# Substitutions in a minibinder against a sigma-70 region 2 domain

The target is an RNA polymerase sigma-70 region 2 domain-containing protein from Streptosporangiaceae, possibly just one domain of it.

Target sequence: MEADSRFAEFVAERGDALLRYGYVLAGNPHDAADLVQEALLKLRAAWPRVRLKENPESYARTTMARLHIAAWRLRRREQPACPVGDEMYVIDLSKIE

Starting binder, 68 residues: EVIRIILAYMRRFRSSDLSEEEARRFLDRVERDAPSLRERARREGPAAERAFDFFLRLLRRRLRRRRR

Co-folded model of the target and the binder:
Amino acid sequence: MEADSRFAEFVAERGDALLRYGYVLAGNPHDAADLVQEALLKLRAAWPRVRLKENPESYARTTMARLHIAAWRLRRREQPACPVGDEMYVIDLSKIE
Amino acid sequence: EVIRIILAYMRRFRSSDLSEEEARRFLDRVERDAPSLRERARREGPAAERAFDFFLRLLRRRLRRRRR
Repeated sequence: MEADSRFAEFVAERGDALLRYGYVLAGNPHDAADLVQEALLKLRAAWPRVRLKENPESYARTTMARLHIAAWRLRRREQPACPVGDEMYVIDLSKIE
Repeated sequence: EVIRIILAYMRRFRSSDLSEEEARRFLDRVERDAPSLRERARREGPAAERAFDFFLRLLRRRLRRRRR
């Protein structure tokens, strides 16, 4: 069965649950949508491994939590002086992998 | 496949700094393409159509957040 078809089935069945979890983390629907989208992009990239060896929903939820925490840590560091210049290395979601 | 197309839309939006005007044009393009993409998803199966609708809902929430 094609990986895209299986990924689509997962999204169809679990997407709303992930969105609810994103809302629990972020407190508003717009940030929740951002978290879910980024987590699903990462999950799709890892799909062959995660589908066979892990739980896709757990992977997505963990990814969302890590992204949310990383954003919070950047806000904390932004209030104090930036010790490594102004580079927001954790905000770039393409680099978290 | 339709899921690959919608994922490409999501990556393009995240991979560049879009101005408010660019985001509006992008959303307009997505909305123009949506009926034909939904039809293709329907032919692929009900899961593909539901997944497409879910992703479209995400894009709309993200792009509306960027308006002034």

The binder's first and third helices lie against a helical face of the target. That face has a nonpolar middle, including Phe7, Val11, Leu19, Val36 and Leu40, bordered by acidic residues such as Asp4, Asp16, Asp34 and Glu38.

All structures and effects on binding here are computed, and none is measured. Each mutant is made from the current lead and compared with it, beginning with the starting binder.

## Methionine 10 to leucine, phenylalanine 55 to tyrosine

Met10, in the first helix, rests on target Gln37 and Leu41. Phe55, in the third, meets target Phe7, Val11 and Leu40. In this model, the pair appears to leave the binder worse at binding, so both are dropped.

Leu10 hydrogen-bonds to Gln37 through the backbone but loses Leu41, while Tyr55 loses Phe7. Leucine's shorter reach or tyrosine's hydroxyl in nonpolar surroundings could be responsible.

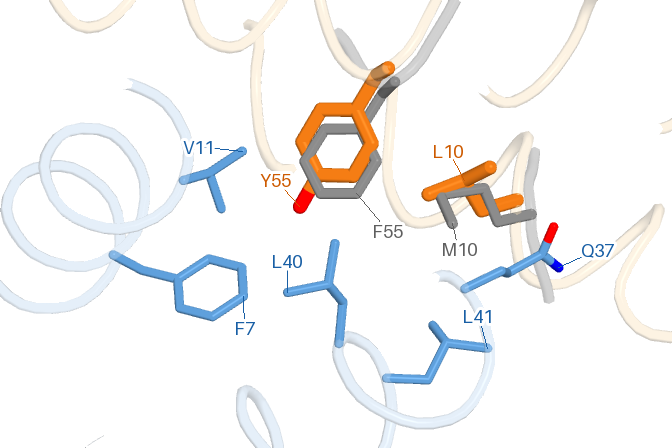
Methionine 10 to leucine and phenylalanine 55 to tyrosine near target Phe7, Val11, Gln37, Leu40 and Leu41, with old side chains gray, new ones orange and target residues blue. These views use one predicted model apiece and draw its polar contacts as dashes; the text goes by what most predictions agree on, which may be fewer bonds.

## Alanine 51 to arginine

Ala51, in the third helix, sits against target Ala8 and Val11. What this substitution produces is much weaker predicted binding, and it is discarded.

The mutant cannot be placed on the target with confidence. A space that suits a methyl group probably cannot hold a long, charged side chain.

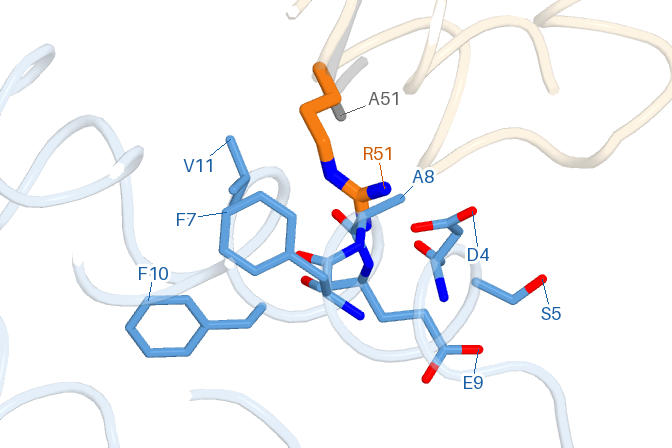
Alanine 51 to arginine, overlaid on the earlier design's pose, near target Ala8 and Val11.

## Glutamate 1 to aspartate, alanine 47 to serine

The terminal Glu1 lies near the like-charged target Asp4, and Ala47, in the third helix, touches target Glu9. This pair is predicted to be probably indistinguishable from the current lead, which stays.

Asp1 only grazes target Met1, and Ser47 retains Glu9. Both conservative changes seem tolerable at the rim.

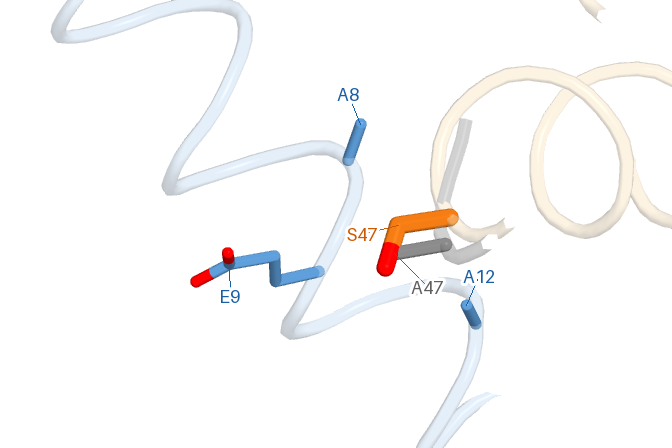
Alanine 47 to serine beside target Ala8, Glu9 and Ala12.

## Aspartate 53 to leucine

Asp53, in the third helix, has no consistent target contact. In the model, leucine leaves the binder no better or worse at binding and is not retained.

Leu53 also stays clear of the target, so its hydrophobic surface presumably has nothing there to cover.

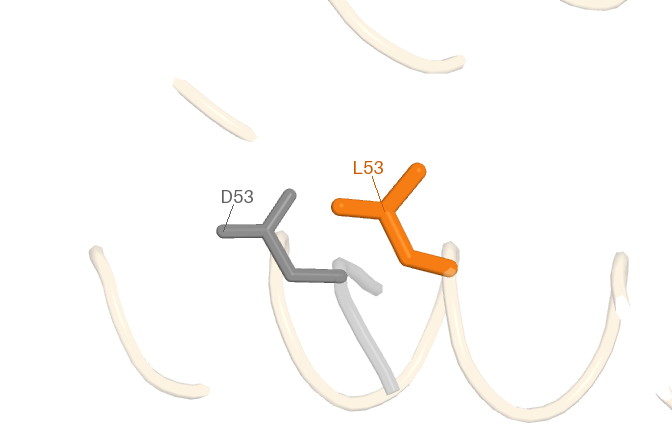
Aspartate 53 to leucine, with no target residue near enough to draw.

## Phenylalanine 55 to methionine, leucine 58 to isoleucine

Phe55 touches target Phe7, Val11 and Leu40, while Leu58, a turn later, touches target Ala33, Val36 and Gln37. The result is tighter predicted binding, and this mutant becomes the lead.

Met55 holds only Val11, but Ile58 adds target Leu19, and binder Arg62 reaches target Ala33. Flexible methionine and branched isoleucine may together let the helix sit better, though their contributions cannot be separated.

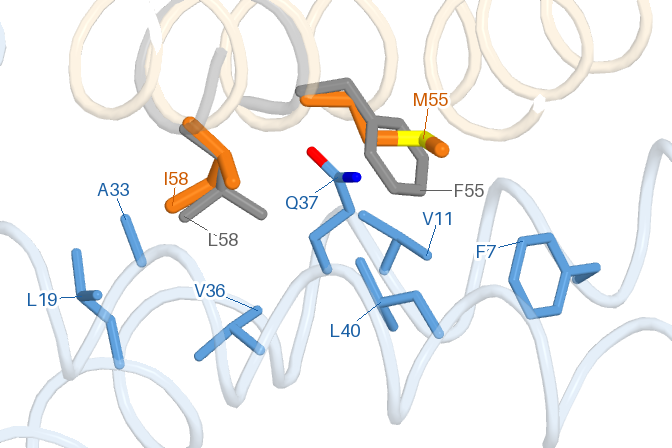
Phenylalanine 55 to methionine and leucine 58 to isoleucine near target Val11, Leu19, Ala33 and Val36, with the old binder overlaid on the new pose.

## Glutamate 1 to isoleucine, alanine 48 to proline

Glu1 now hydrogen-bonds to the backbone of target Met1, still near Asp4. Ala48, in the third helix, brushes target Ala8. By prediction, the mutant is probably a looser binder than the current lead, and it is set aside.

Ile1 trades the hydrogen bond for packing against Met1 and Asp4, and Pro48 still skims Ala8. Proline lacks a backbone NH and may disturb the helix, but either change could be costly.

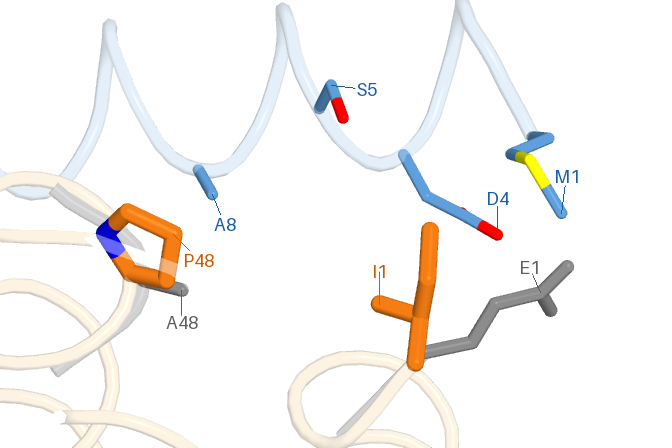
Glutamate 1 to isoleucine and alanine 48 to proline near target Met1, Asp4 and Ala8.

## Arginine 50 to methionine

Arg50, in the third helix, lies against target Ala12. In this model, methionine leaves the binder far worse at binding, so arginine stays.

Met50 still touches Ala12, but binder Ile3 and Arg4 stop packing against target Asp4, and binder Met10 loses target Leu41. Positive charge may help position the binder on this acidic face, although the local contacts do not explain the loss.

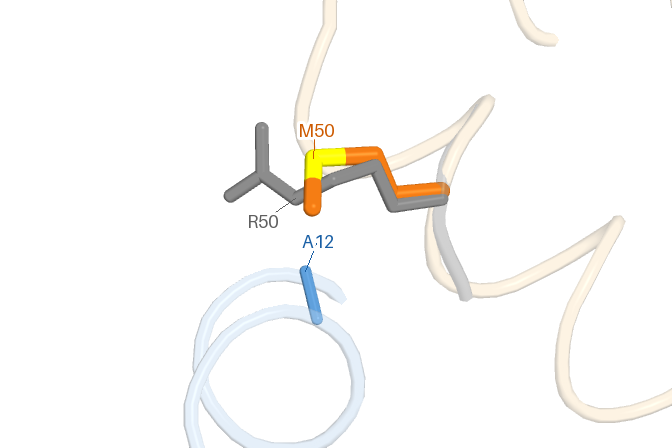
Arginine 50 to methionine beside target Ala12, with the old binder overlaid on the new pose.

## Arginine 14 to methionine, phenylalanine 54 to tryptophan

Arg14, in the first helix, forms a salt bridge with target Glu38 and touches Leu41. Phe54, in the third, covers target Val11, Gly15, Leu19 and Val36. Together the substitutions produce much weaker predicted binding and are dropped.

Met14 keeps only Leu41. Trp54 gains target Leu40 and a hydrogen bond to Asp16 but loses Leu19, while binder Ile58 loses Val36. The missing salt bridge and an oversized ring are both plausible causes.

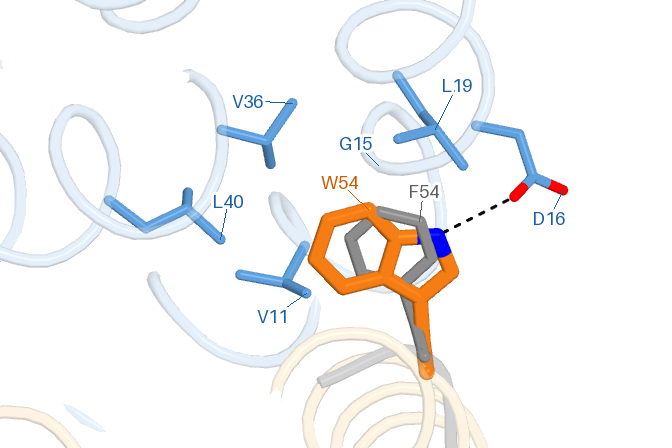
Phenylalanine 54 to tryptophan among target Val11, Gly15, Asp16, Leu19, Val36 and Leu40.

## Leucine 18 to methionine

Leu18 lies in a loop with no lasting target contact. The prediction marks this mutant as probably tighter than the current lead, which it replaces.

Met18 does not engage the target either. However, binder Arg14 gains target Ser94, and binder Arg65 forms salt bridges with target Asp31 and Asp34. The effect is presumably indirect, perhaps through how the helices settle.

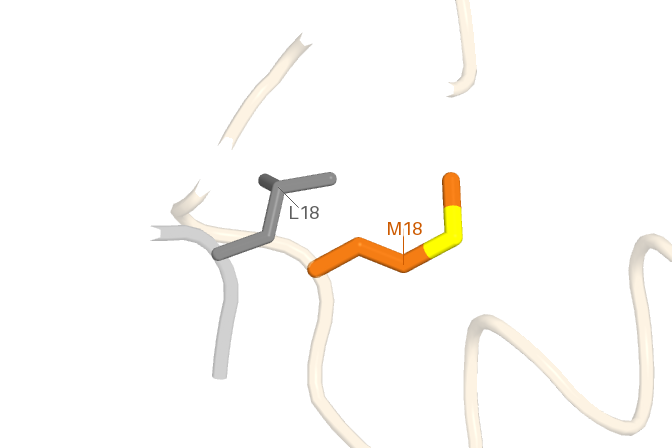
Leucine 18 to methionine, with no target residue within drawing range.

## Phenylalanine 54 to methionine, arginine 62 to lysine

Phe54 covers target Val11, Gly15, Leu19 and Val36. Arg62, further along the helix, touches target Ala33 and Gln37 and forms a salt bridge with Asp34. The modelled mutant appears far worse at binding, and the lead stands.

Met54 gains target Asp16 but loses Val36. Lys62 keeps the salt bridge and hydrogen-bonds to target His30 and Gln37, but loses Ala33. Both replacements of Phe54 accompany large losses, suggesting that its ring fits especially well, though neither is tested alone.

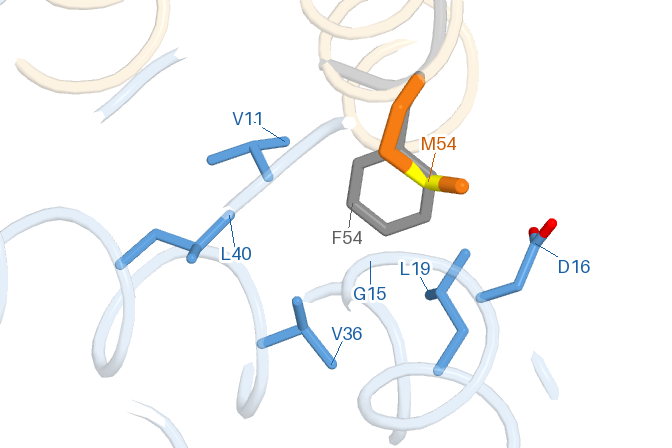
Phenylalanine 54 to methionine near target Val11, Gly15, Asp16, Leu19 and Val36.

## Arginine 14 to lysine, arginine 68 to tyrosine

Arg14 pairs with target Glu38 and touches Leu41 and Ser94, close to the like-charged Lys42. The terminal Arg68 touches target Glu87. The substitutions produce weaker predicted binding and are not kept.

Lys14 preserves Glu38 and Leu41 but loses Ser94, and Tyr68 finds no stable partner. Arginine's longer reach at 14 or its charge at 68 may matter.

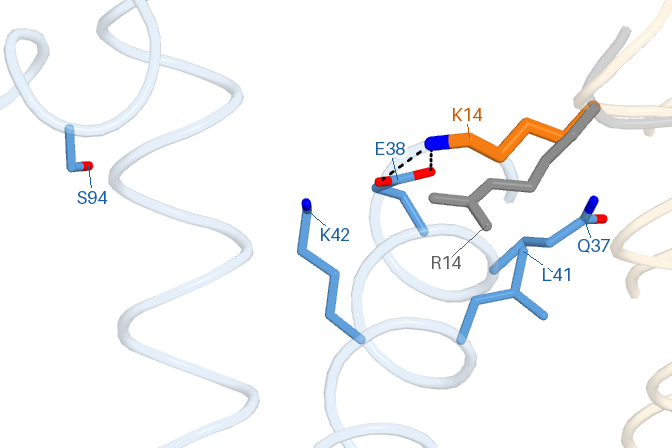
Arginine 14 to lysine near target Glu38, Leu41, Lys42 and Ser94.

## Arginine 62 to threonine, arginine 65 to histidine

Arg62 touches target Ala33 and Gln37, and Arg65, a turn later, touches target His30. Both form salt bridges with target Asp34, and Arg65 also with Asp31. The mutant is predicted to be probably tighter than the current lead and takes its place.

Those salt bridges vanish, but Thr62 keeps the packing and hydrogen-bonds to Gln37, while His65 stays on His30. Binder Arg14 now pairs with Asp34 and also hydrogen-bonds to Gln37. Removing the competing arginines plausibly opens this patch to it.

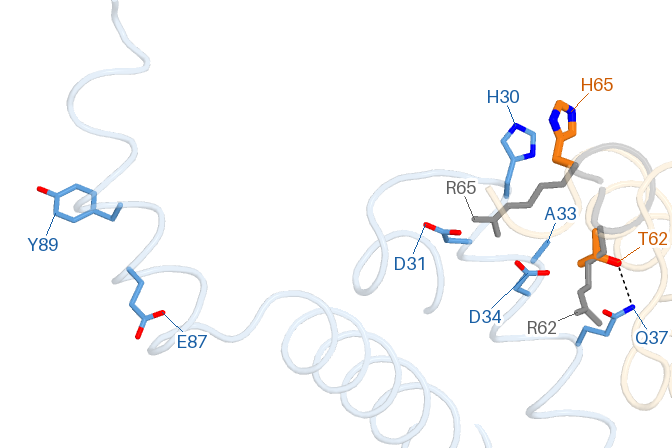
Arginine 62 to threonine and arginine 65 to histidine near target His30, Asp31, Ala33, Asp34 and Gln37.

## Glutamate 1 to serine, threonine 62 to arginine

Glu1 now has no persistent target contact. Thr62 touches target Ala33 and Asp34 and hydrogen-bonds to Gln37. In this model, the pair leaves the binder worse at binding and is discarded.

Ser1 hydrogen-bonds to target Asp4. Arg62 regains its salt bridge with Asp34, while binder Arg14 loses its bonds to Asp34 and Gln37. This fits competition between arginines, though Ser1 may contribute.

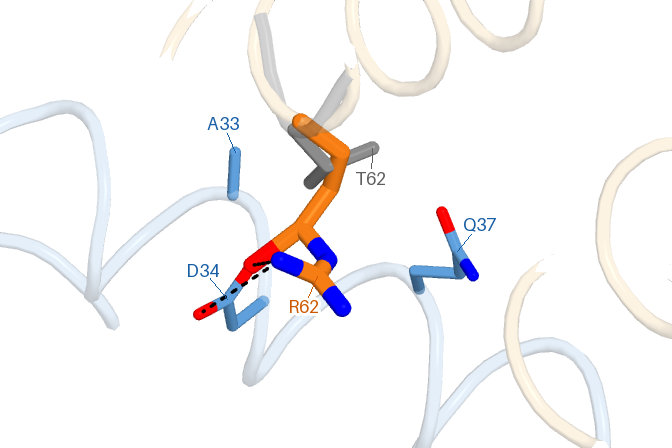
Threonine 62 to arginine beside target Ala33, Asp34 and Gln37.

## Glutamate 1 to serine, histidine 65 to arginine

Glu1 remains clear of the target, and His65 rests on target His30. What these substitutions produce is weaker predicted binding, so the lead is unchanged.

Ser1 again bonds to target Asp4, and Arg65 pairs with target Asp31 and Asp34. Binder Arg14 once more loses Asp34 and Gln37. Competition is again plausible, but this mutant shares Ser1 with the previous one, so serine cannot be excluded.

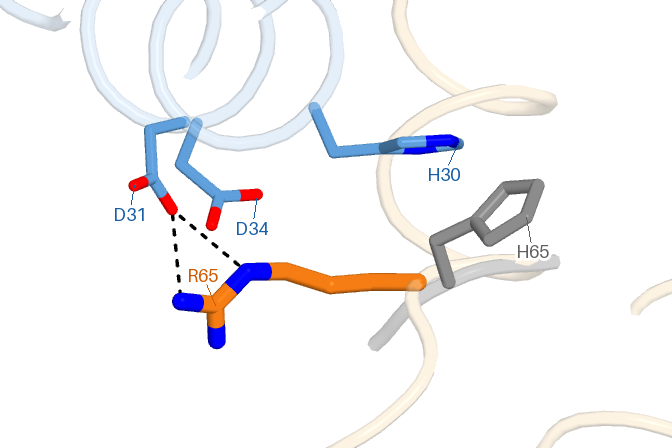
Histidine 65 to arginine beside target His30, Asp31 and Asp34.

## Leucine 7 to serine, threonine 62 to arginine

Leu7, in the first helix, lies against target Phe7 and Arg44, and Thr62 meets target Ala33, Asp34 and Gln37. The prediction is for probably much looser binding than the current lead, and neither substitution is kept.

Ser7 loses Phe7 and only grazes target Leu41 and Arg44. Arg62 takes Asp34, and binder Arg14 gives up its bonds to Asp34 and Gln37, this time without Ser1. Lost hydrophobic packing at position 7 likely deepens the drop.

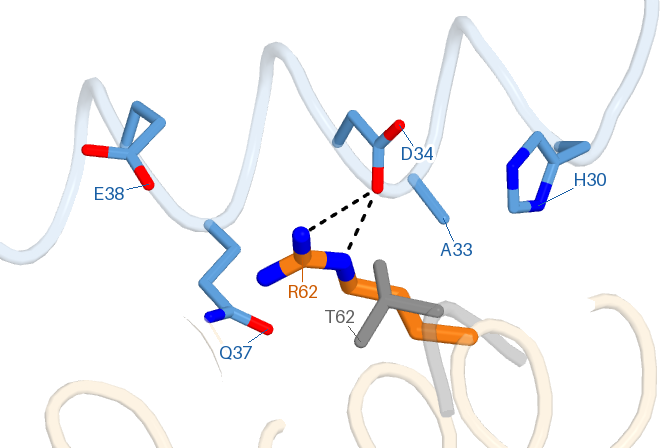
Threonine 62 to arginine near target Ala33, Asp34, Gln37 and Glu38.

## Arginine 4 to glutamine

Arg4, in the first helix, forms a salt bridge with target Asp4. In this model, glutamine appears to leave binding no better or worse, and arginine is retained.

Gln4 touches and hydrogen-bonds to Asp4, while binder Ile3 loses that residue. A neutral hydrogen bond seems sufficient at this edge.

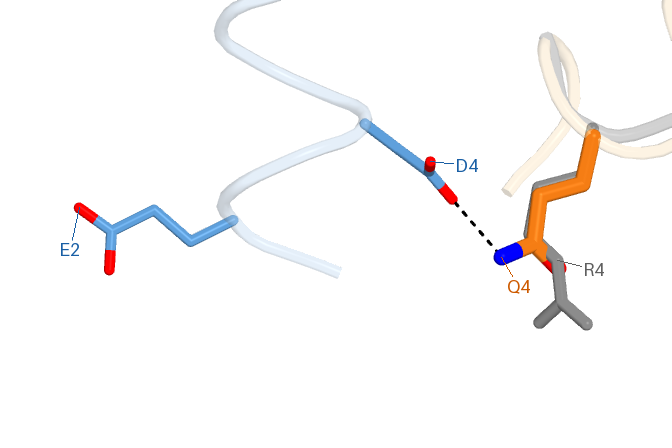
Arginine 4 to glutamine near target Glu2 and Asp4.

## The final design and the target's preferences

The best design carries Met18, Met55, Ile58, Thr62 and His65. Its interface is modelled with confidence, and it is predicted to bind far better than the starting binder.

Final binder: EVIRIILAYMRRFRSSDMSEEEARRFLDRVERDAPSLRERARREGPAAERAFDFMLRILRRTLRHRRR

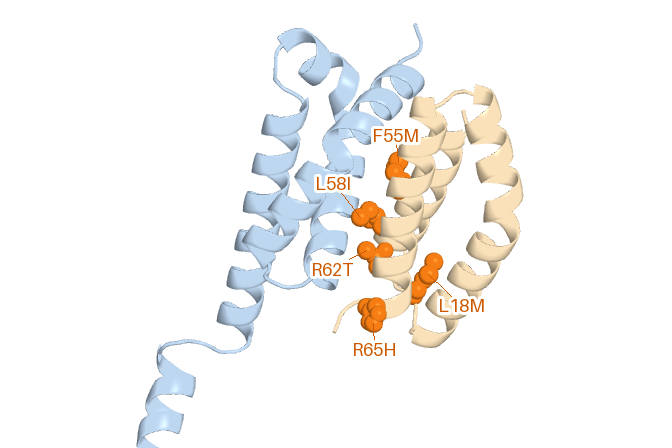
The final complex, with the target pale blue, the binder pale orange and side chains that differ from the start as orange spheres.

The predictions favor a closely fitted hydrophobic center. Binder Phe54, Met55 and Ile58 cover target Val11, Leu19, Val36 and Leu40, with a small alanine at 51 against target Ala8. From the first helix, Leu7 and Met10 add nonpolar packing against target Phe7 and Leu41.

Around that center, they favor arginine at binder position 50, and at 14, where it reaches target Asp34, Gln37 and Glu38. Shorter polar residues at 62 and 65 appear to leave it room. Methionine is preferred to leucine at 18, apparently indirectly, while positions 4, 47 and 53 tolerate the changes tried.

The clearest things to avoid, by these predictions, are a bulky, charged residue at 51 and methionine in place of Arg50. Paired substitutions also caution against replacing Phe54, putting serine at 7 or proline at 48, and crowding target Asp34 with extra arginines.